The target is a HicB family protein from Alphaproteobacteria.

Target sequence: MNVQIKLAEDRVAQLRGFAKQEGVSMNAAVGKLFRALYAHTDVTHNIPSVQVSALSDGLAIRFPNSPITGFSFDSAAKIAQTIREYLTGKHAGEKLVHLTDPNSHTGSFAIWRKGNAIKVAIPANAPEKNFTTDLAEDFAEILEAGVAKVEA

Starting binder sequence: MSFSEELKELLKKIFSSGASDYVIILFAKEPSEAAKEAVEILEDVKKEQEEKGIKIIVSIDFDKDSQ

Computed backbone of the complex, before any changes:
């Protein structure tokens, strides 16, 4: 769903110039600004519709209308790695499904790409959440940061 | 419900969402009879889906935290 915001002309010109320099749309340019903000400040990197919480032994993830699902740090890192593989075009359109046995202390997930949408299901049998490519990269970065913070 | 039955139910739901090729990776805590049984189920499903023209690649990956 797209929403309009009002900006001063000089702010629009700044954003348009930045987008042109980076070779991206203005919407993607806004994403780059948020990514720079998170990289250089203490502002919490989040996607409001995605809940990521620290556990003693991993991360808990919840999408809208889906159950909270716990992941080991290794599995959370694999979610992020898999998203990045779809972003770089490593996959040929297949749906990647990670299943778990009952003795594992980690949840399942599925990831695939359709056009500019990265689709993620957590757990694997739940309804998918659609990400734009820039927000999918943000989600991967949030997971990577969560894994790295606890490991450090 | 047994792990085998839960796996079969999960696969039915995953495949009902439309035609697509799949890569299915089973995370297993350790090499076990449950993991071996799961691979056999996945290979059977692979044969069934390939008859419908759907390519499935199946592999096992062990959770690092389980070592």

Every structure and outcome here reflects how a prediction model sees the interface, and none is a laboratory result.

Problem: The starting design, our initial baseline, has no reliably modelled position on the target, so D21 in the binder's first strand has no known partners. Does D21R hurt predicted binding?

Solution: No, predicted binding is essentially unchanged, and the baseline stays. R21 lies against the target's E94 and makes a backbone hydrogen bond with its K95, but this foothold appears insufficient alone.

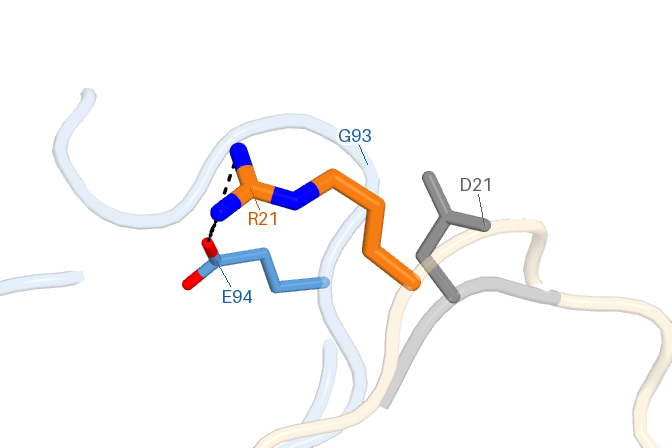
D21R beside the target's G93 and E94, with the old side chain gray, the new one orange and target residues blue. Throughout, dashed lines are the polar contacts of just the one model drawn; the discussion ignores those that don't recur across predictions.

Problem: Binder residues V23, in the first strand, and D65, in a loop near the chain's end, also lack known partners. How would V23R with D65S change modelled engagement with the target?

Solution: The pair strengthens modelled engagement and enters the baseline. R23 forms a salt bridge with the target's E94, rests on L96 and pairs its backbone with K95 and V97, as neighboring strands do in a sheet. S65 hydrogen-bonds to the backbone of the target's D74. Adding positive charge and removing negative charge plausibly suits these acidic sites, though neither change is isolated.

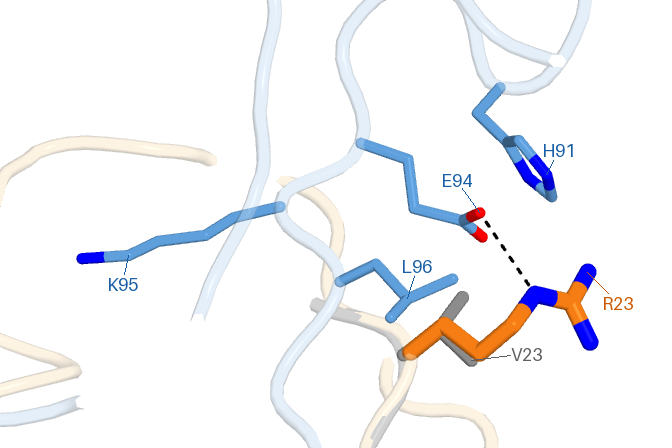
V23R with the target's H91, E94, K95 and L96.

Problem: F3, in the binder's first helix, touches the target's D101 and P102. Is F3Y predicted to hold the target more firmly than the baseline does?

Solution: Yes, more firmly in the prediction, and it is kept. Y3 stays against P102 and hydrogen-bonds to the backbone of the target's T100. Keeping the ring while adding a hydroxyl probably outweighs a lost contact between binder L26 and target L99.

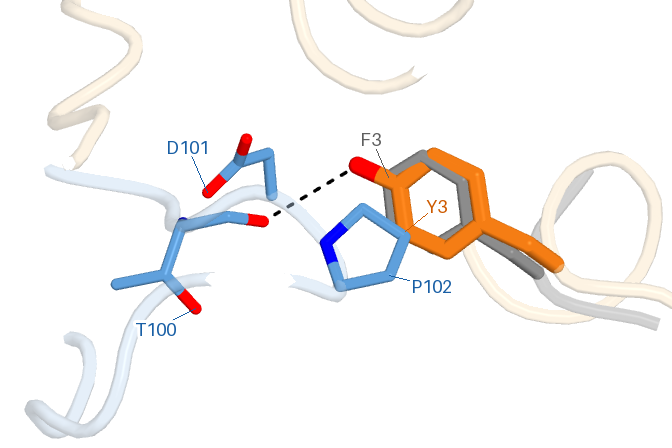
F3Y with the target's T100, D101 and P102.

Problem: F27, in the binder's first strand, touches the target's D74, S75, K78 and T106, while its backbone bonds to L99 and S104. Would F27L be a predicted gain or loss for binding?

Solution: A large predicted loss, so F27 stays. L27 keeps those backbone bonds and adds one to the target's D101, but its side chain meets only H98. Binder K64 and S65 also lose their hydrogen bonds to the target's D74. Leucine seems too short for the patch the ring spans in this baseline.

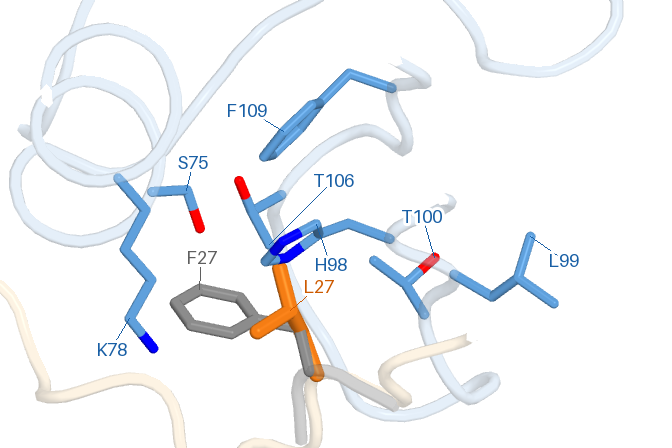
F27L amid the target's S75, K78, H98, L99, T100, T106 and F109.

Problem: The binder's loop residue K29 makes a backbone hydrogen bond to the target's S104, and A34, in its second helix, touches the target's P102. Is a candidate with K29E and A34L expected to bind less or more avidly than the baseline?

Solution: Far less avidly, by prediction, and both are dropped. E29 touches the target's S104 and hydrogen-bonds to H105, while L34 still meets P102. However, binder Y3 loses its bond to target T100, and binder F27 leaves target D74 and S75. That shift may cost more than the new bonds supply, but neither change can be singled out.

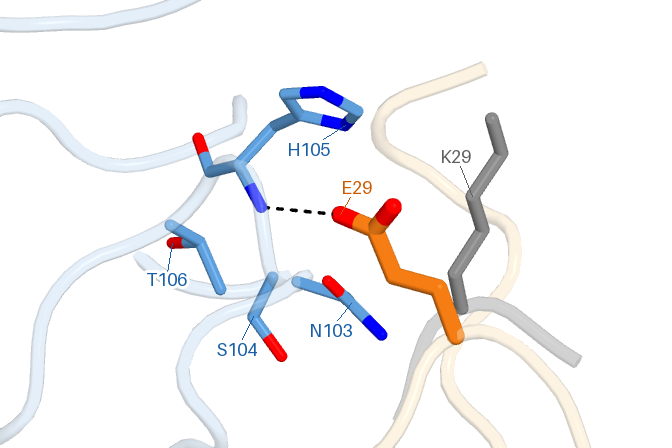
K29E with the target's N103, S104, H105 and T106.

Problem: L26, in the binder's first strand, lies against the target's T100 and D101. Does L26F hurt predicted binding?

Solution: Yes, it hurts predicted binding badly, and L26 stays. F26 adds contact with the target's L99, yet binder Y3 again loses its bond to T100, and binder F27 moves from D74 and S75 toward H98 and T100. The bulkier ring may crowd its neighbors out of place.

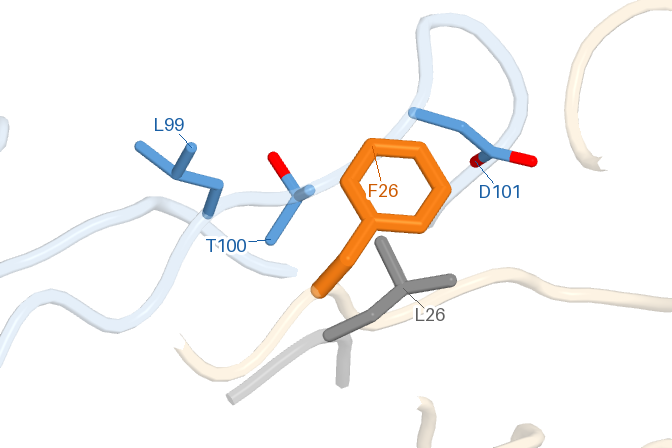
L26F with the target's L99, T100 and D101.

Problem: In the present baseline, binder D21 touches the target's E94 and pairs its backbone with K95. How would D21R change modelled engagement now?

Solution: It strengthens modelled engagement and is carried forward. R21 keeps the pairing, forms a salt bridge with the target's E94 and hydrogen-bonds to the backbone of A92. Like charges give way to opposite ones. This change was neutral earlier, so it probably pays only once the strand is well seated.

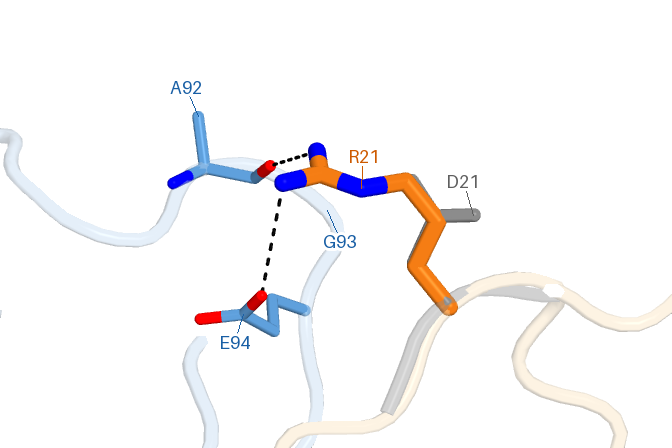
D21R with the target's A92, G93 and E94.

Problem: Binder F27 still spans the target's D74, S75, K78 and T106, and binder S65 bonds to the backbone of D74. Would F27M with S65D be expected to grip more firmly than the baseline?

Solution: No, the predicted grip is much weaker, and neither is kept. M27 retains backbone pairing, but its side chain meets only the target's H98. D65 has no lasting partner, and binder K64 loses its bond to target D74. Losing the ring and returning an acid near D74 could both contribute.

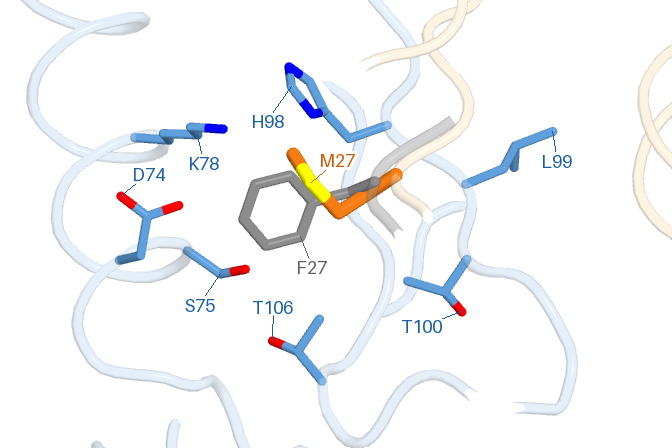
F27M with the target's D74, S75, K78, H98, L99, T100 and T106.

Problem: I14, in the binder's first helix, rests on the target's V97, while A28, in its first strand, grazes the target's D101 and S104. Would I14M with A28E be a predicted gain or loss?

Solution: A large predicted loss, leaving the baseline as it is. The binder can no longer be placed reliably. Glutamate could repel the target's D101, and flexible methionine could fit V97 poorly, but there are no contacts to settle the matter.

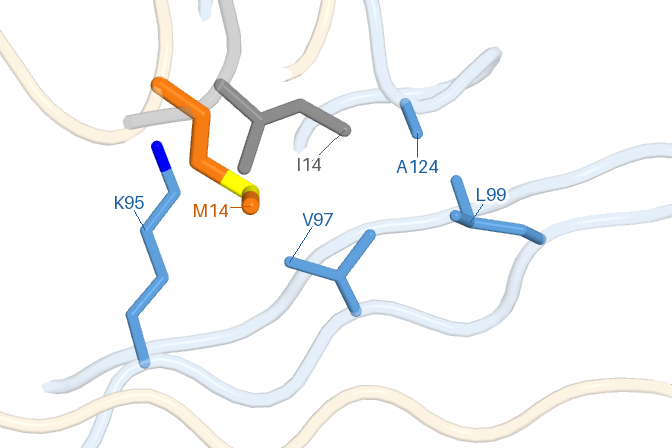
I14M with the target's K95, V97, L99 and A124.

Problem: L10, in the binder's first helix, touches the target's L99 and N125, and binder A34 touches its P102. Should L10A with A34M bind less or more avidly in the model?

Solution: More avidly in the model, and both join the baseline. A10 keeps only the N125 contact, and M34 lies on P102. Binder I14 gains the target's A124 and N125, plus a backbone hydrogen bond to K95. Binder F27 leaves target D74 and S75, so those contacts are not always needed. Smaller alanine may let the helix settle closer, though methionine's share is unknown.

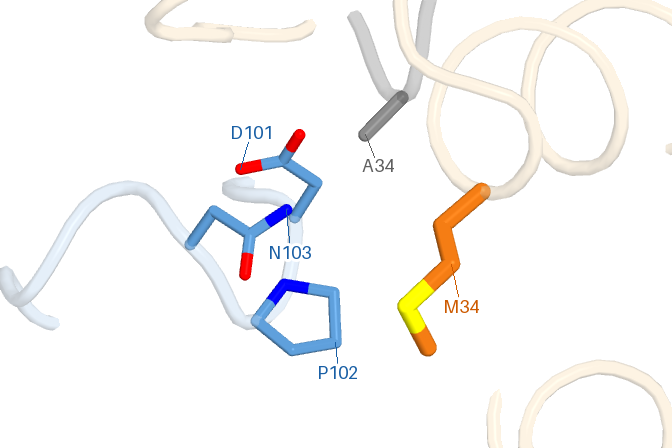
A34M with the target's D101, P102 and N103.

Problem: I25, in the binder's first strand, pairs its backbone with the target's V97 and L99 and touches H98. Does I25T hurt predicted binding?

Solution: No, predicted binding is about the same, and the baseline stands. T25 loses H98 but preserves the pairing. Threonine, like isoleucine, is branched and suits strands, and the backbone seems to do the work here.

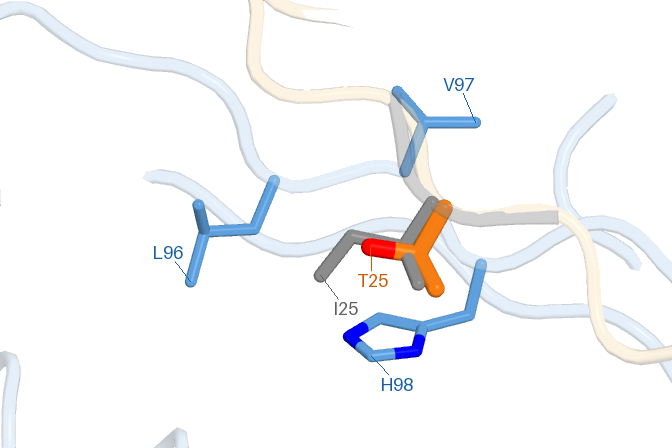
I25T with the target's L96, V97 and H98.

Problem: Binder L26 touches the target's L99 and T100, and binder F27 now rests on H98 and T100 while pairing with the target's strand. Binder K29 skims the target's D101, N103 and S104, and L42, in the binder's second helix, brushes L99. How would L26S, F27V, K29R and L42N together change modelled engagement?

Solution: They greatly weaken modelled engagement, and all are discarded. No dependable binding position remains. Replacing leucines with polar residues may undermine the binder's core, but the cause cannot be assigned to one change.

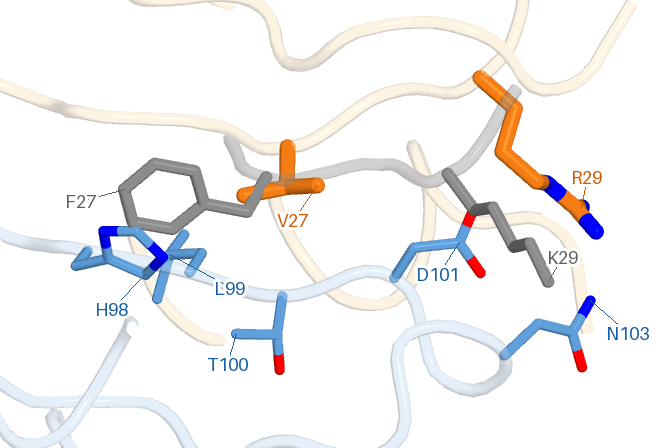
F27V and K29R with the target's H98, L99, T100, D101 and N103.

Problem: Binder F27 touches the target's H98 and T100, with backbone bonds to L99, D101 and S104. Is F27L predicted to hold more firmly than this baseline?

Solution: No, about as firmly in the prediction, so F27 remains. L27 loses H98 but keeps T100 and the backbone bonds. The ring has already left the patch around the target's D74, which probably explains why a once costly change is now tolerated.

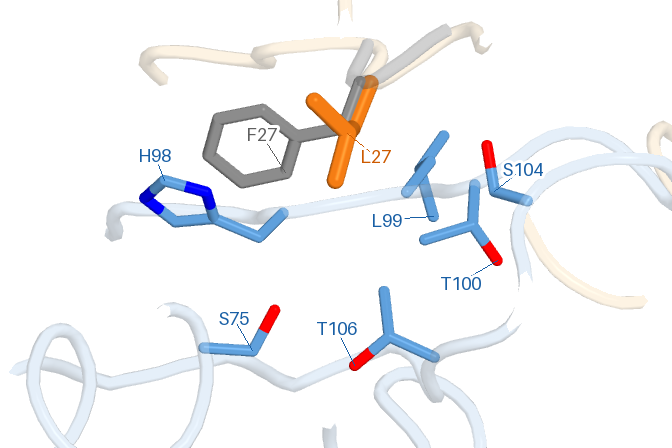
F27L with the target's S75, H98, L99, T100, S104 and T106.

Problem: K8, in the binder's first helix, has no lasting target partner, and its loop residue A19 touches the target's W112. Binder I25 pairs with target V97 and L99 and touches H98, while A35, in the binder's second helix, grazes target D101. Would K8R, A19P, I25T and A35V together be a predicted gain or loss?

Solution: A predicted gain, and all are carried forward. P19 nestles against the target's G93, E94, K95 and W112, and V35 sits against D101. Binder S17 trades contacts with target K95 and W112 for a backbone bond to K95 and a hydrogen bond to E128. R8 has no lasting partner, and T25, neutral alone, keeps just its pairing. A stiffer loop and fuller packing are plausible causes, though neither is isolated.

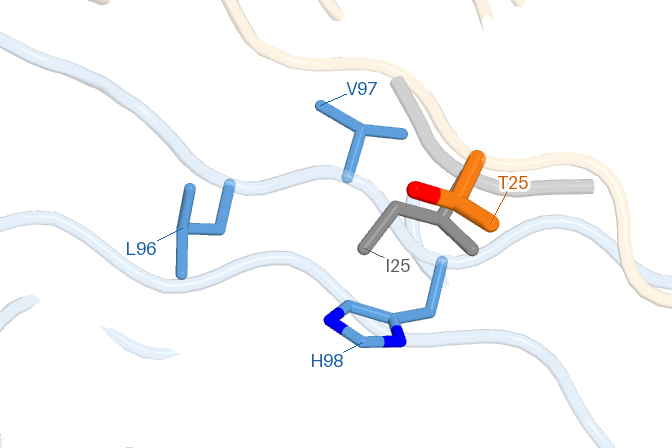
I25T with the target's L96, V97 and H98.

Problem: K13, in the binder's first helix, lies against the target's N125. Is the K13R candidate expected to bind less or more avidly?

Solution: About equally avidly, by prediction, so K13 stays. R13 makes the same contact, suggesting that either long, positive side chain serves.

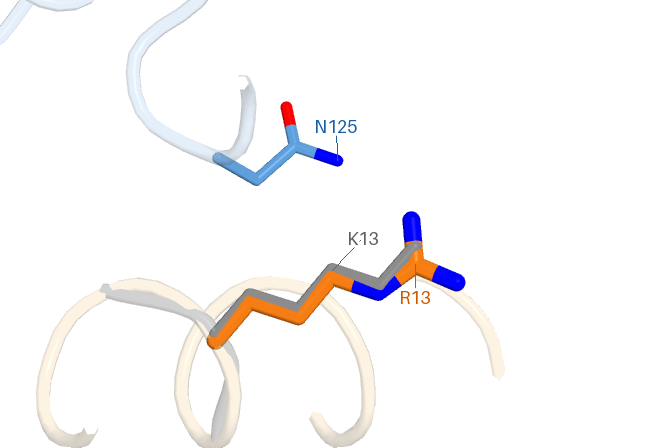
K13R beside the target's N125.

Problem: Binder F27 now touches the target's H98 and pairs its backbone with L99 and D101. Does F27I hurt predicted binding?

Solution: No, predicted binding hardly moves, and the baseline is retained. I27 loses H98 but keeps the pairing. Binder S65 gains a hydrogen bond to target D74, while binder A28 leaves target D101. In this arrangement, the backbone appears to matter more than the ring.

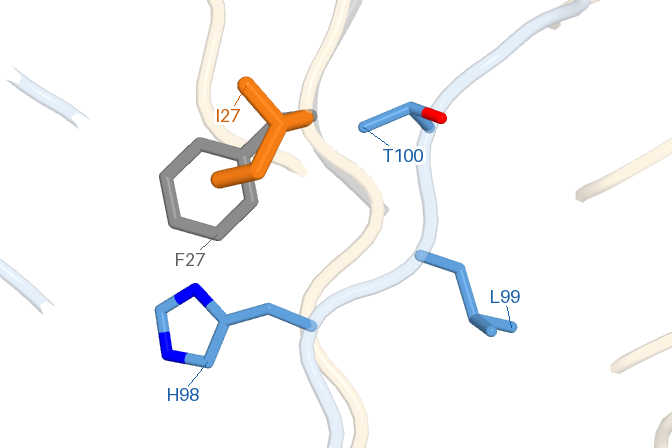
F27I with the target's H98, L99 and T100.

Problem: Binder L42 makes only glancing contact with the target's L99. How would L42Q change modelled engagement?

Solution: It sharply weakens modelled engagement, and L42 stays. The model finds no reliable placement. So faint a contact does not explain this. Leucine probably supports the binder's hydrophobic core, which would also fit the earlier result that included L42N.

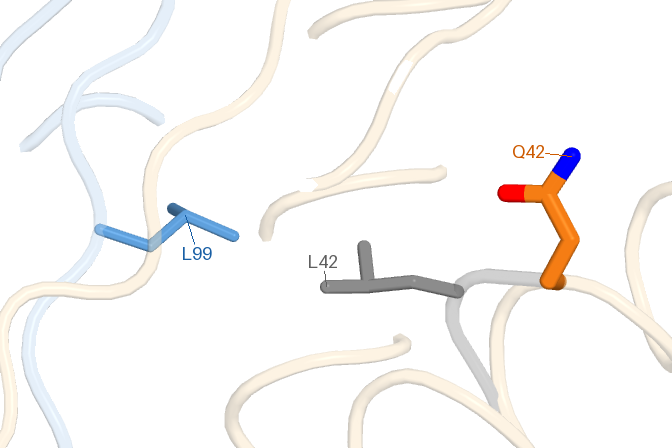
L42Q near the target's L99, with the candidate overlaid on the baseline's pose.

Problem: Binder I14 touches the target's V97, A124 and N125 and makes a backbone hydrogen bond to K95. Is I14L predicted to hold more firmly than the baseline?

Solution: No, less firmly in the prediction, so I14 stays. L14 keeps only V97. Binder S17 loses its bonds to target K95 and E128, and binder D63 comes near the like-charged target D74. Isoleucine's particular branching seems to seat the helix and following loop.

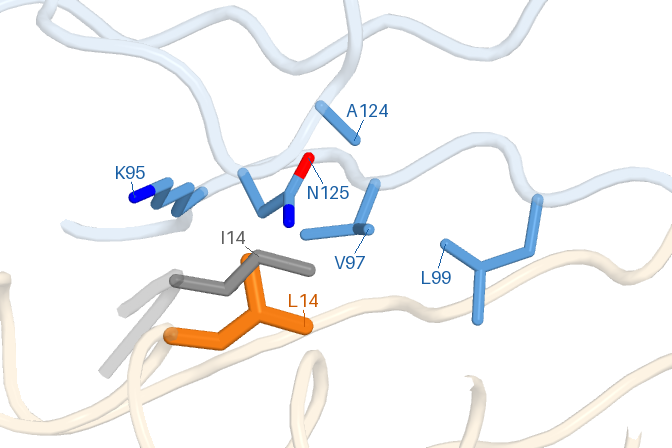
I14L with the target's K95, V97, L99, A124 and N125.

The best design carries F3Y, K8R, L10A, A19P, D21R, V23R, I25T, A34M, A35V and D65S. It is predicted to bind far better than the start, with a confidently modelled interface.

Final binder sequence: MSYSEELREALKKIFSSGPSRYRITLFAKEPSEMVKEAVEILEDVKKEQEEKGIKIIVSIDFDKSSQ

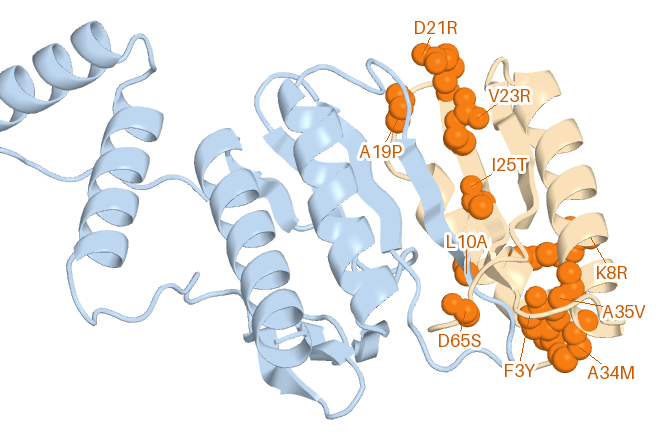
The whole final complex, with the target pale blue, the binder pale orange and side chains that differ from the start shown as orange spheres.

The predictions favor a binder strand, positions 21 to 27, that pairs with the target's backbone at K95, V97, L99 and D101, with arginines at 21 and 23 meeting the target's E94. Binder position 25 accepts isoleucine or threonine. Position 27 accepts leucine or isoleucine in the later arrangement, but favors phenylalanine when it reaches toward the target's D74.

Around that strand, the predictions favor isoleucine at binder position 14, tyrosine at 3 against the target's P102, and lysine or arginine at 13. Alanine at 10, proline at 19, methionine at 34 and valine at 35 are supported only in combination with other changes. The predictions argue against a bulky ring at binder position 26, a polar residue at 42 and, less certainly, acidic side chains near the target's D74, E94 and D101.